# Binding a basic loop and a small sheet on a SET domain methyltransferase

This site asks a binder to handle two kinds of chemistry at once. One part is an N-terminal loop crowded with lysine and arginine, whose long, charged side chains are comfortable in water. The other is a group of short strands and loops offering backbone groups and scattered nonpolar side chains.

The target is a SET domain-containing protein-lysine N-methyltransferase from a Verrucomicrobiota bacterium: MPKKLKSRKRPARIAVGESGVHGRGVYAMQFILKGTRIIEYTGERVSWEAAPNDENDPHTFNFGLENGEVINPEIGGNNARWINHSCDPNCEAVEEDDRIFIDAIRDIEAGEELFYDYALEIDEPITEESKKKFACRCGSSKCRGTMLDLEL

The starting design is an 84-residue minibinder: MEGKYYIFELEQAVKAEDGYNLKKLRVIDKKTGKIYRVIVHIDYKKREVVEVEFRQEAPEKEKEKLVYDLLNAPDHEEFILGNL

Modelled complex:
């Protein structure tokens, strides 16, 4: 029998897959309009001092908040934790009412990997050693070579 | 992949862990040479095409013809639903 599209159940708006940049990544599975609130970065809220800090874990997923807490996605987290860094991102992380949301900052086609600029801050001086520790391989022509925030 | 009316060329595949995949195709009208770019949304667990998304405007009749040709091409199972 000739085949036709019988039903149009769209896939999830985003999904995890192999990254073109690093390990696992998150892809738009549908068109996402600029300004769309894509996903909340969820997880257990703990003080920075009480947050898990495993130096042997190369993939720290804790997300710091302005109020001094972190979001630990190991408990109650979602796929936002897999969104990779880019120095020329298509998303941004927005803190609102002590919550972190990933918002599109430009139109995103289905099949594009999602990125936001981590702009990491550390408690130690920024040195060439610390820049290498948090090196960036996003591949953008605007890449600053590190995920660290170099502007204060 | 050659259909009755179109030639379908794979440009990119995204394989999602939840079993939904995308294949971005360059599609050539054999009669006119006109080129379309489409995104084929695939449920690999059910082995079915869920949606064909056009990346440009086209008449609805042309879209329907392209989708029909895609789904009914002799190599559809291997080209669209198979591993690439």
């Amino acid at each position: 029998m000739p085949k036709k599209l019988k039903s149009r159940k769209r896939p999830a708006r985003i999904a995890v897959g192999e990254s073109g940049v690093h390990g696992r990544g998150v892809y738009a599975m549908q068109f996402i309009l600029k300004g769309t609130r894509i996903i909340e970065y969820t997880g257990e809220r703990v003080s920075w001092e009480a947050a898990p800090n495993d130096e042997n874990d190369p993939h720290t997923f804790n997300f710091g908040l302005e109020n001094g807490e972190v979001i630990n996605p190991e408990i109650g987290g979602n796929n936002a934790r897999w969104i990779n860094h880019s120095c020329d991102p298509n998303c941004e992380a927005v803190e609102e009412d002590d919550r972190i949301f990933i918002d599109a900052i430009r139109d995103i086609e289905a099949g594009e990997e999602l990125f936001y600029d981590y702009a990491l801050e550390i408690d130690e001086p920024i040195t060439e050693e610390s820049k290498k520790k948090f090196a960036c391989r996003c591949g953008s022509s605007k890449c600053r070579g590190t995920m660290l925030d170099l502007e204060l | 992949m050659e259909g009755k009316y179109y030639i379908f060329e794979l440009e990119q595949a995204v394989k999602a862990e939840d079993g939904y995949n995308l294949k971005k195709l360059r599609v050539i009208d054999k009669k006119t040479g006109k080129i379309y770019r489409v995104i084929v949304h695939i449920d690999y667990k059910k082995r079915e095409v869920v949606e064909v998304e056009f990346r440009q405007e086209a008449p609805e009749k042309e879209k329907e013809k392209l989708v029909y040709d895609l789904l009914n091409a002799p190599d559809h199972e291997e080209f669209i639903l198979g591993n690439l």

Every structure and outcome here is computed rather than measured. Each trial makes one binder mutation in the best design so far and is compared with that design. Only mutations that rank higher carry forward.

## Strand 4 and the basic loop

Trial 1 is E51D, on binder strand 4, where the glutamate forms salt bridges with target R8 and R10. The variant ranks higher and carries forward. Aspartate keeps both bridges and also packs against both arginines, while binder Q12 gains contact with target G111. The shorter side chain probably holds the charges in a more compact arrangement.

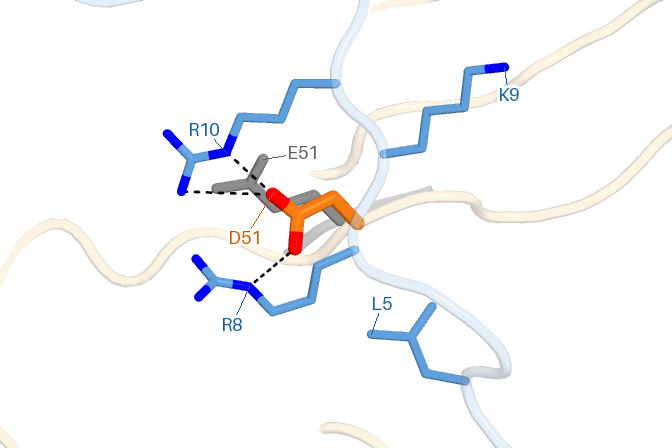
E51D with target L5, R8, K9 and R10; close-ups show the old side chain in gray, the new one in orange and target residues in blue. Each close-up shows one of several predicted models, with close polar atoms joined by dashes; the text goes by what most predictions agree on, which may be fewer bonds.

Trial 2, V50T, changes the neighboring valine, whose backbone hydrogen-bonds to that of target K9. It is inferior by the score. Threonine rests against target R8 without that bond, and binder Q12 and H41 lose their packing on target G111 and P11. Since valine and threonine are similar in shape, the added hydroxyl is the likely problem.

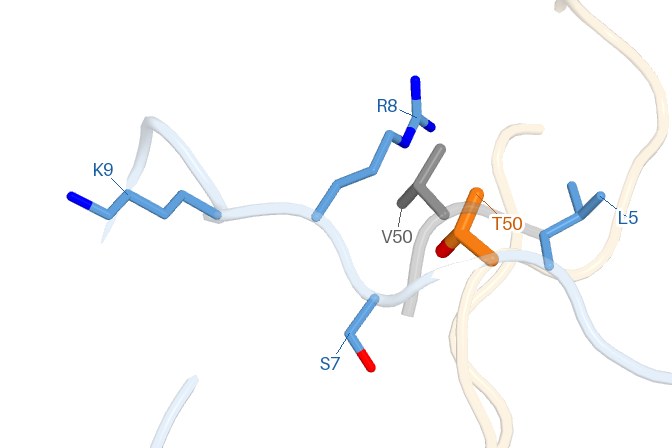
V50T beside target L5, S7, R8 and K9.

In trial 3, V49P replaces a strand 4 valine that lies against target L5. The design ranks lower. Proline still touches that leucine, and binder E48 gains a salt bridge with target K6, but binder H41 and N72 stop packing against target P11 and K3. Proline lacks an amide hydrogen and restricts the backbone, so it may distort the strand.

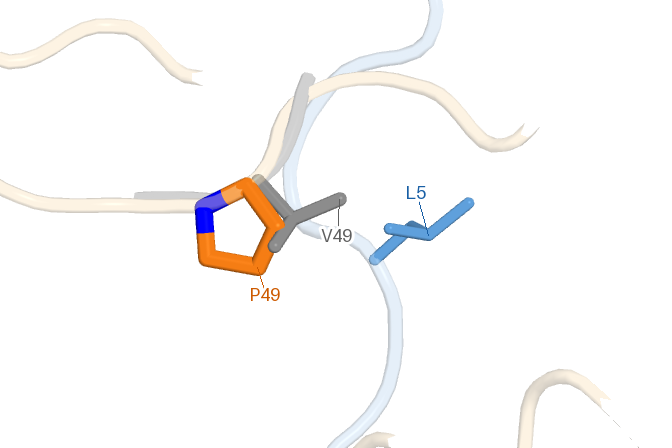
V49P next to target L5.

## The sheet face and adjoining loops

Trial 4 makes A16L on strand 1, where alanine contacts target M29. This ranks lower. Leucine reaches target Y27 as well as M29, and binder K24 and I39 gain packing, but binder Q12 loses its hold on target G111 and binder H41 leaves target P11. The extra bulk seems to shift how the sheet sits.

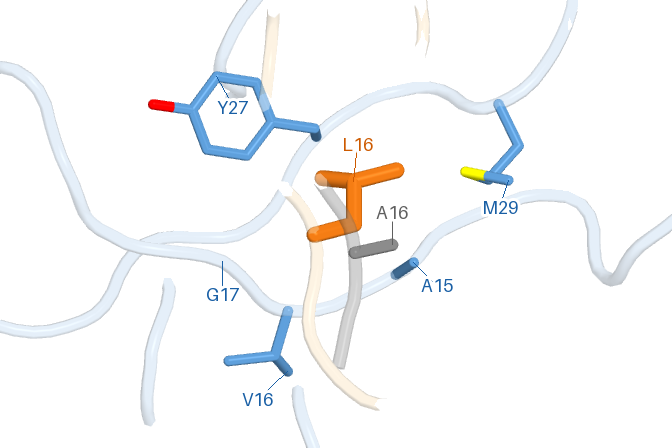
A16L with target A15, V16, G17, Y27 and M29.

Trial 5, Q12N, shortens a strand 1 glutamine that packs against target G111 and hydrogen-bonds to its backbone. The variant ranks far lower. No reliable bound structure emerges, so its contacts cannot be read. Plausibly, the same amide on a shorter arm cannot reach its partner.

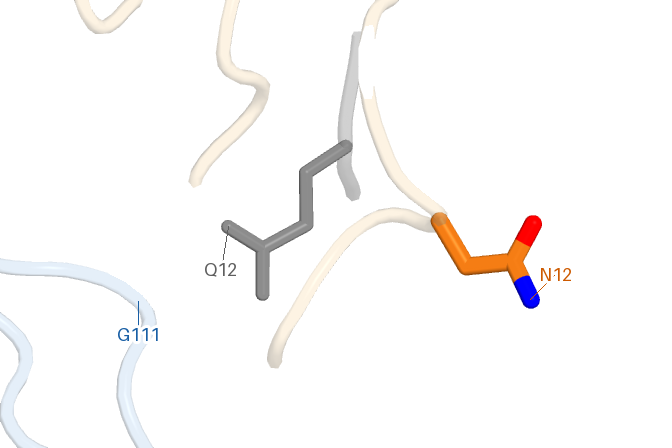
Q12N laid onto the earlier design's pose, near target G111.

Trial 6 puts R55F in a binder loop, replacing an arginine salt-bridged to target E109. The ranking is essentially unchanged, and arginine stays. Phenylalanine only grazes the glutamate, which suggests that this bridge contributes little.

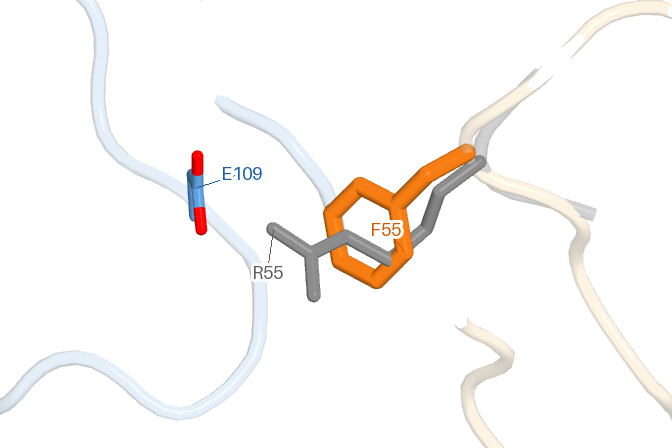
R55F beside target E109.

Trial 7, Q12R, returns to the glutamine bonded to the backbone of target G111. By the score, it is inferior. Arginine finds no stable partner, and binder H41 and D51 lose packing on target P11 and R10. With both a shorter and a longer polar residue ranking lower, the position appears to need glutamine's particular reach and geometry.

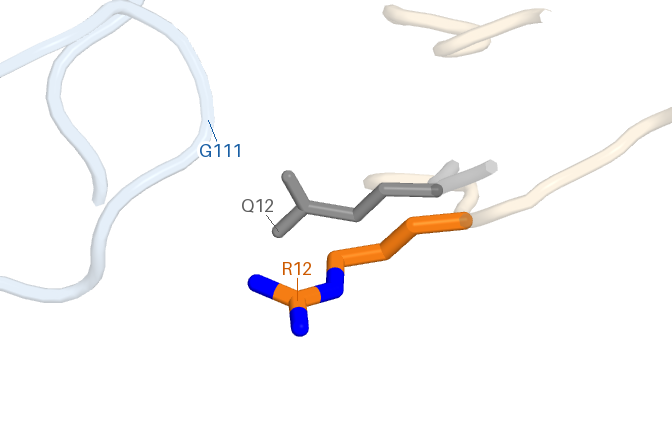
Q12R near target G111.

Trial 8 is L22Y on strand 2, where leucine nestles against target M29, A110 and G111. It ranks far below the best design so far. The complex can no longer be modelled with confidence. A rigid, hydroxyl-tipped ring is probably too large for this close nonpolar contact.

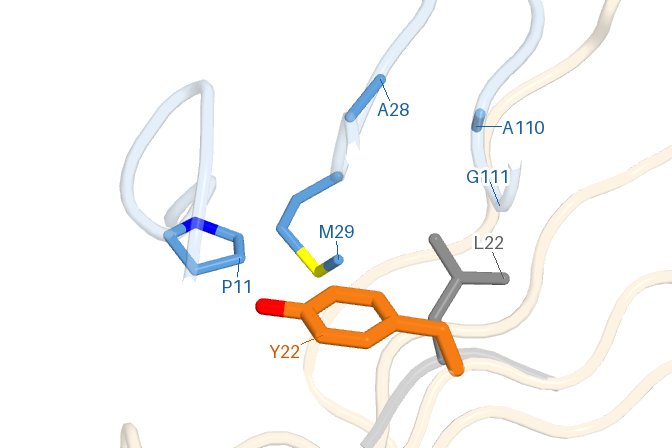
L22Y among target P11, A28, M29, A110 and G111.

Trial 9, E17T, changes a binder loop glutamate that packs against target V16, shares a backbone hydrogen bond with it and forms a salt bridge with target R24. The result is far inferior by the score, with no dependable placement of the binder. Threonine branches right beside the backbone and may disfavor the loop shape needed for that pairing.

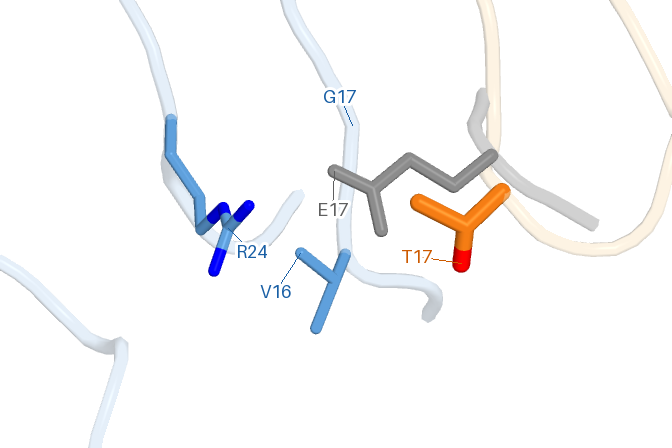
E17T with target V16, G17 and R24.

## Strands 3 and 4

Trial 10 makes V50A, again at the valine whose backbone pairs with target K9. The two designs rank about level, so valine remains. Alanine preserves the hydrogen bond. Side-chain size apparently matters little here, consistent with polarity being threonine's drawback.

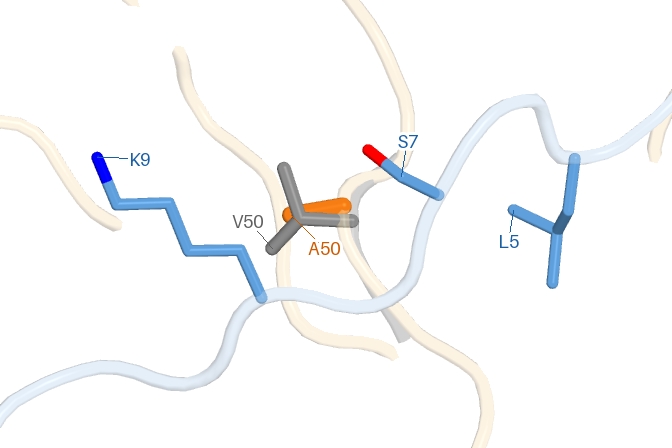
V50A beside target L5, S7 and K9.

In trial 11, H41V replaces a strand 3 histidine resting on target P11. The ranking hardly moves, and the mutation is not kept. Valine still covers the proline. Binder D18 and I39 gain packing, but binder Q12 and D51 lose some, binder K24 loses its hydrogen bond, and binder K46 approaches the like-charged target K9. These shifts may roughly cancel.

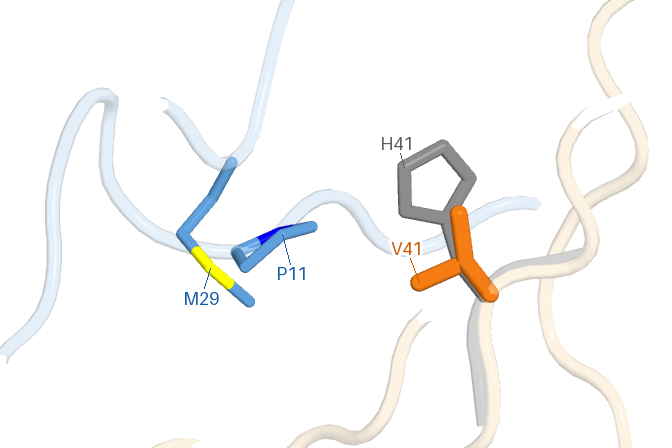
H41V with target P11 and M29.

Trial 12, H41Y, changes the same histidine over target P11. This variant is superior by the score and becomes the best design so far. Tyrosine packs against target R10 and P11 and hydrogen-bonds to the backbone of target M29, although binder D51 gives up its packing on that arginine. The benefit likely comes from one side chain linking both parts of the site, with its ring on the basic loop and its hydroxyl reaching across.

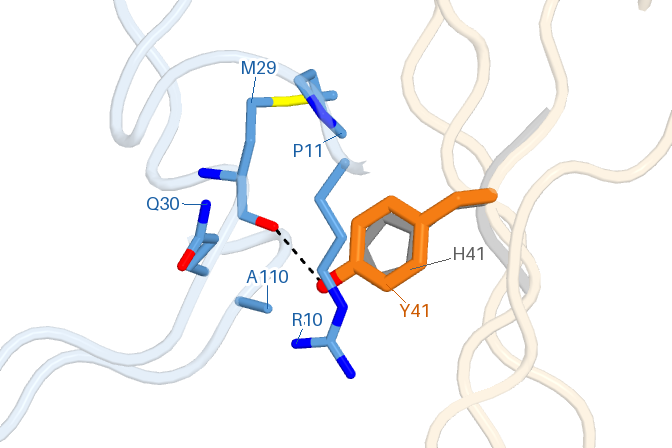
H41Y among target R10, P11, M29, Q30 and A110.

## Strand 2 and the loop before it

Trial 13 is D18W, at a binder loop aspartate that only brushes target P11, A12 and A15. It ranks far lower, and the prediction settles on no trustworthy complex. Light contact need not mean spare room: the indole may crowd the target, or the loop may need aspartate to turn properly.

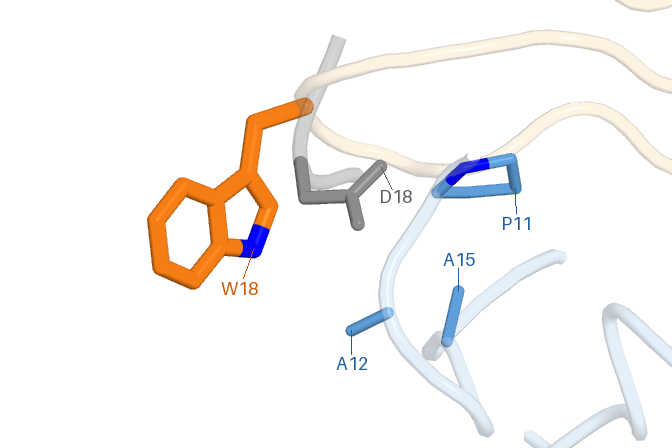
D18W near target P11, A12 and A15.

Trial 14, K24E, reverses the charge of a strand 2 lysine that hydrogen-bonds to the backbone of target A110. The score places it far lower. Glutamate makes no lasting target contact, and the bond between binder V50 and target K9 disappears, though binder D51 regains packing on target R10. A carboxylate cannot donate a hydrogen bond to a backbone carbonyl, and nearby target E109 may repel it.

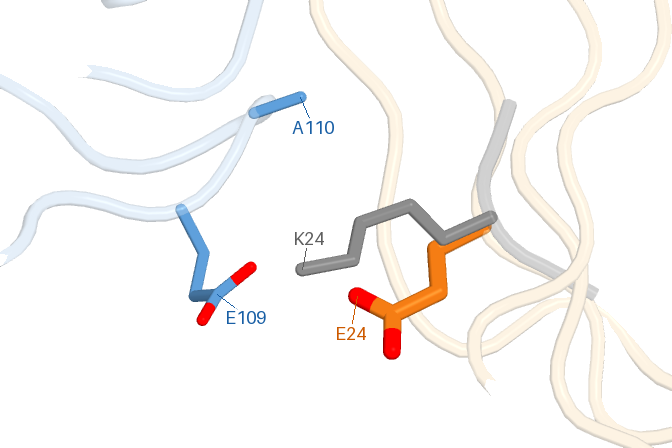
K24E beside target E109 and A110.

Trial 15 makes N21A, at a strand 2 asparagine with no consistent target contact. The design ranks higher, and the mutation is kept. Alanine just grazes target M29, while binder D51 recovers its packing on target R10 and binder V50 loses its bond to target K9. These contacts do not clearly explain the gain.

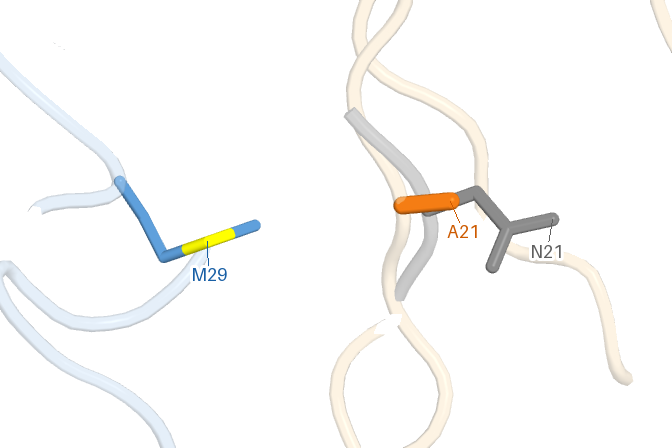
N21A near target M29.

In trial 16, D18E lengthens the loop aspartate, which now lightly touches only target A15. It is inferior by the score. Glutamate holds no steady contact with the target. Since the charge is unchanged and tryptophan also ranks lower, the loop may prefer aspartate's compact shape.

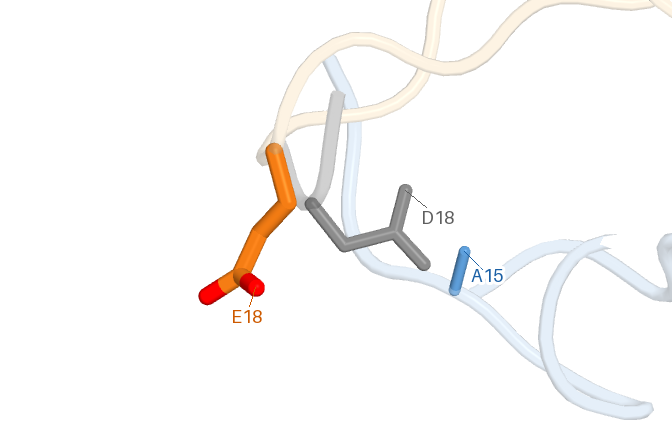
D18E next to target A15.

## Helix 1 and the strand-pairing loop

Trial 17 is L71E on helix 1, where leucine lies across target K3, K4 and L5. The variant ranks lower. Glutamate touches only K3 of the three, and binder N72 loses its packing on target P2 and K3 along with its hydrogen bond to the latter's backbone. Despite its positive charge, this stretch seems to need a nonpolar surface to lie on.

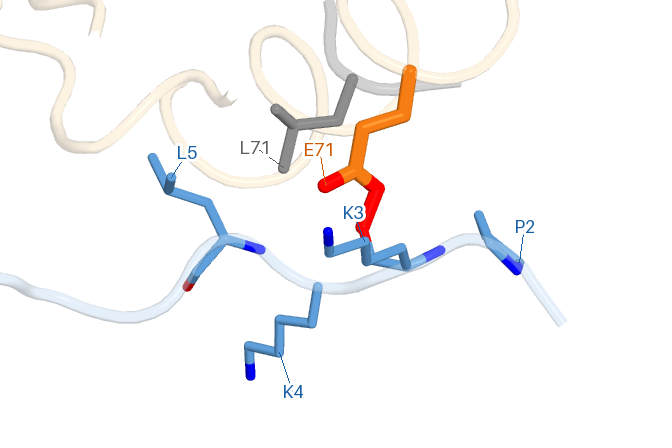
L71E with target P2, K3, K4 and L5.

Trial 18, E17Y, revisits the loop glutamate that pairs with target V16 and bridges to target R24. The outcome is roughly a tie, so glutamate stays. Tyrosine keeps the backbone hydrogen bond and packs against target V16, G17 and R24. The salt bridge therefore looks replaceable, and threonine's large drop is unlikely to reflect lost charge alone.

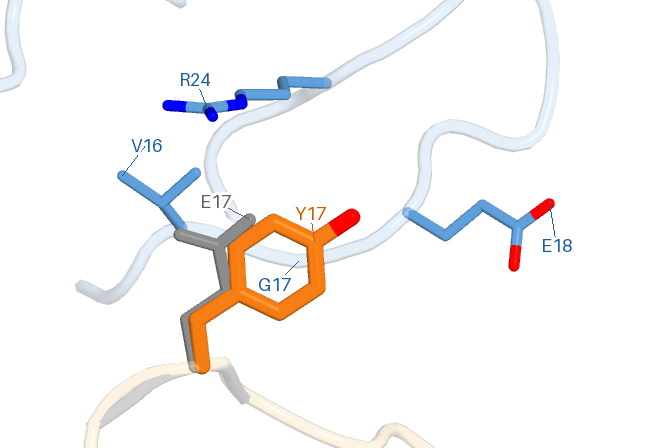
E17Y beside target V16, G17, E18 and R24.

## The whole interface

The best design overall is N21A/H41Y/E51D, which ranks far higher than the start and has a confidently predicted interface.

Its sequence is: MEGKYYIFELEQAVKAEDGYALKKLRVIDKKTGKIYRVIVYIDYKKREVVDVEFRQEAPEKEKEKLVYDLLNAPDHEEFILGNL

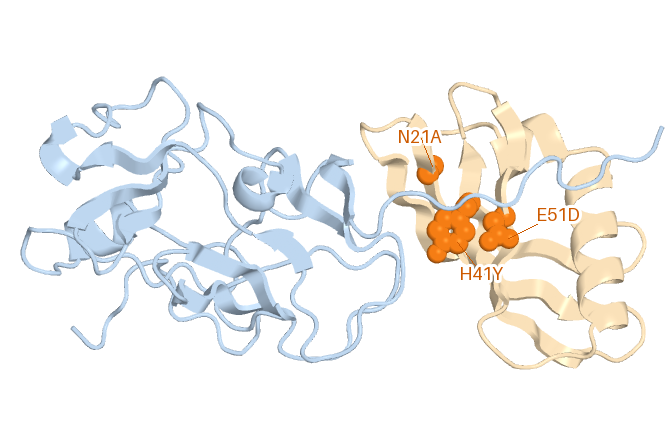
The final complex, with the target in pale blue, the binder in pale orange and the side chains of N21A/H41Y/E51D as orange spheres.

Along the basic loop, the predictions favor acids facing the arginines and nonpolar groups under the N-terminal tip. Binder D51 pairs with target R8 and R10, and binder E53 also engages the latter. Binder V49, V67 and L71 surround target L5, while binder Y68 and N72 hold the target's P2–K3 segment. A tyrosine at binder position 41 connects this loop to the backbone of target M29.

Around target M29, A110 and G111, the predictions favor a close fit: compact nonpolar residues at binder V14, A16 and L22, with binder Q12 and K24 donating hydrogen bonds to the target backbone. Binder position 17 accepts glutamate or tyrosine, both of which keep the pairing with target V16, and alanine is preferred to asparagine at position 21.

The binder changes predicted to hurt are extra bulk at 16, 18 or 22, a different reach at 12, threonine at 17 or 50, proline at 49, and acids at 24 or 71. Even on a site this basic, negative charge is favored only in particular places.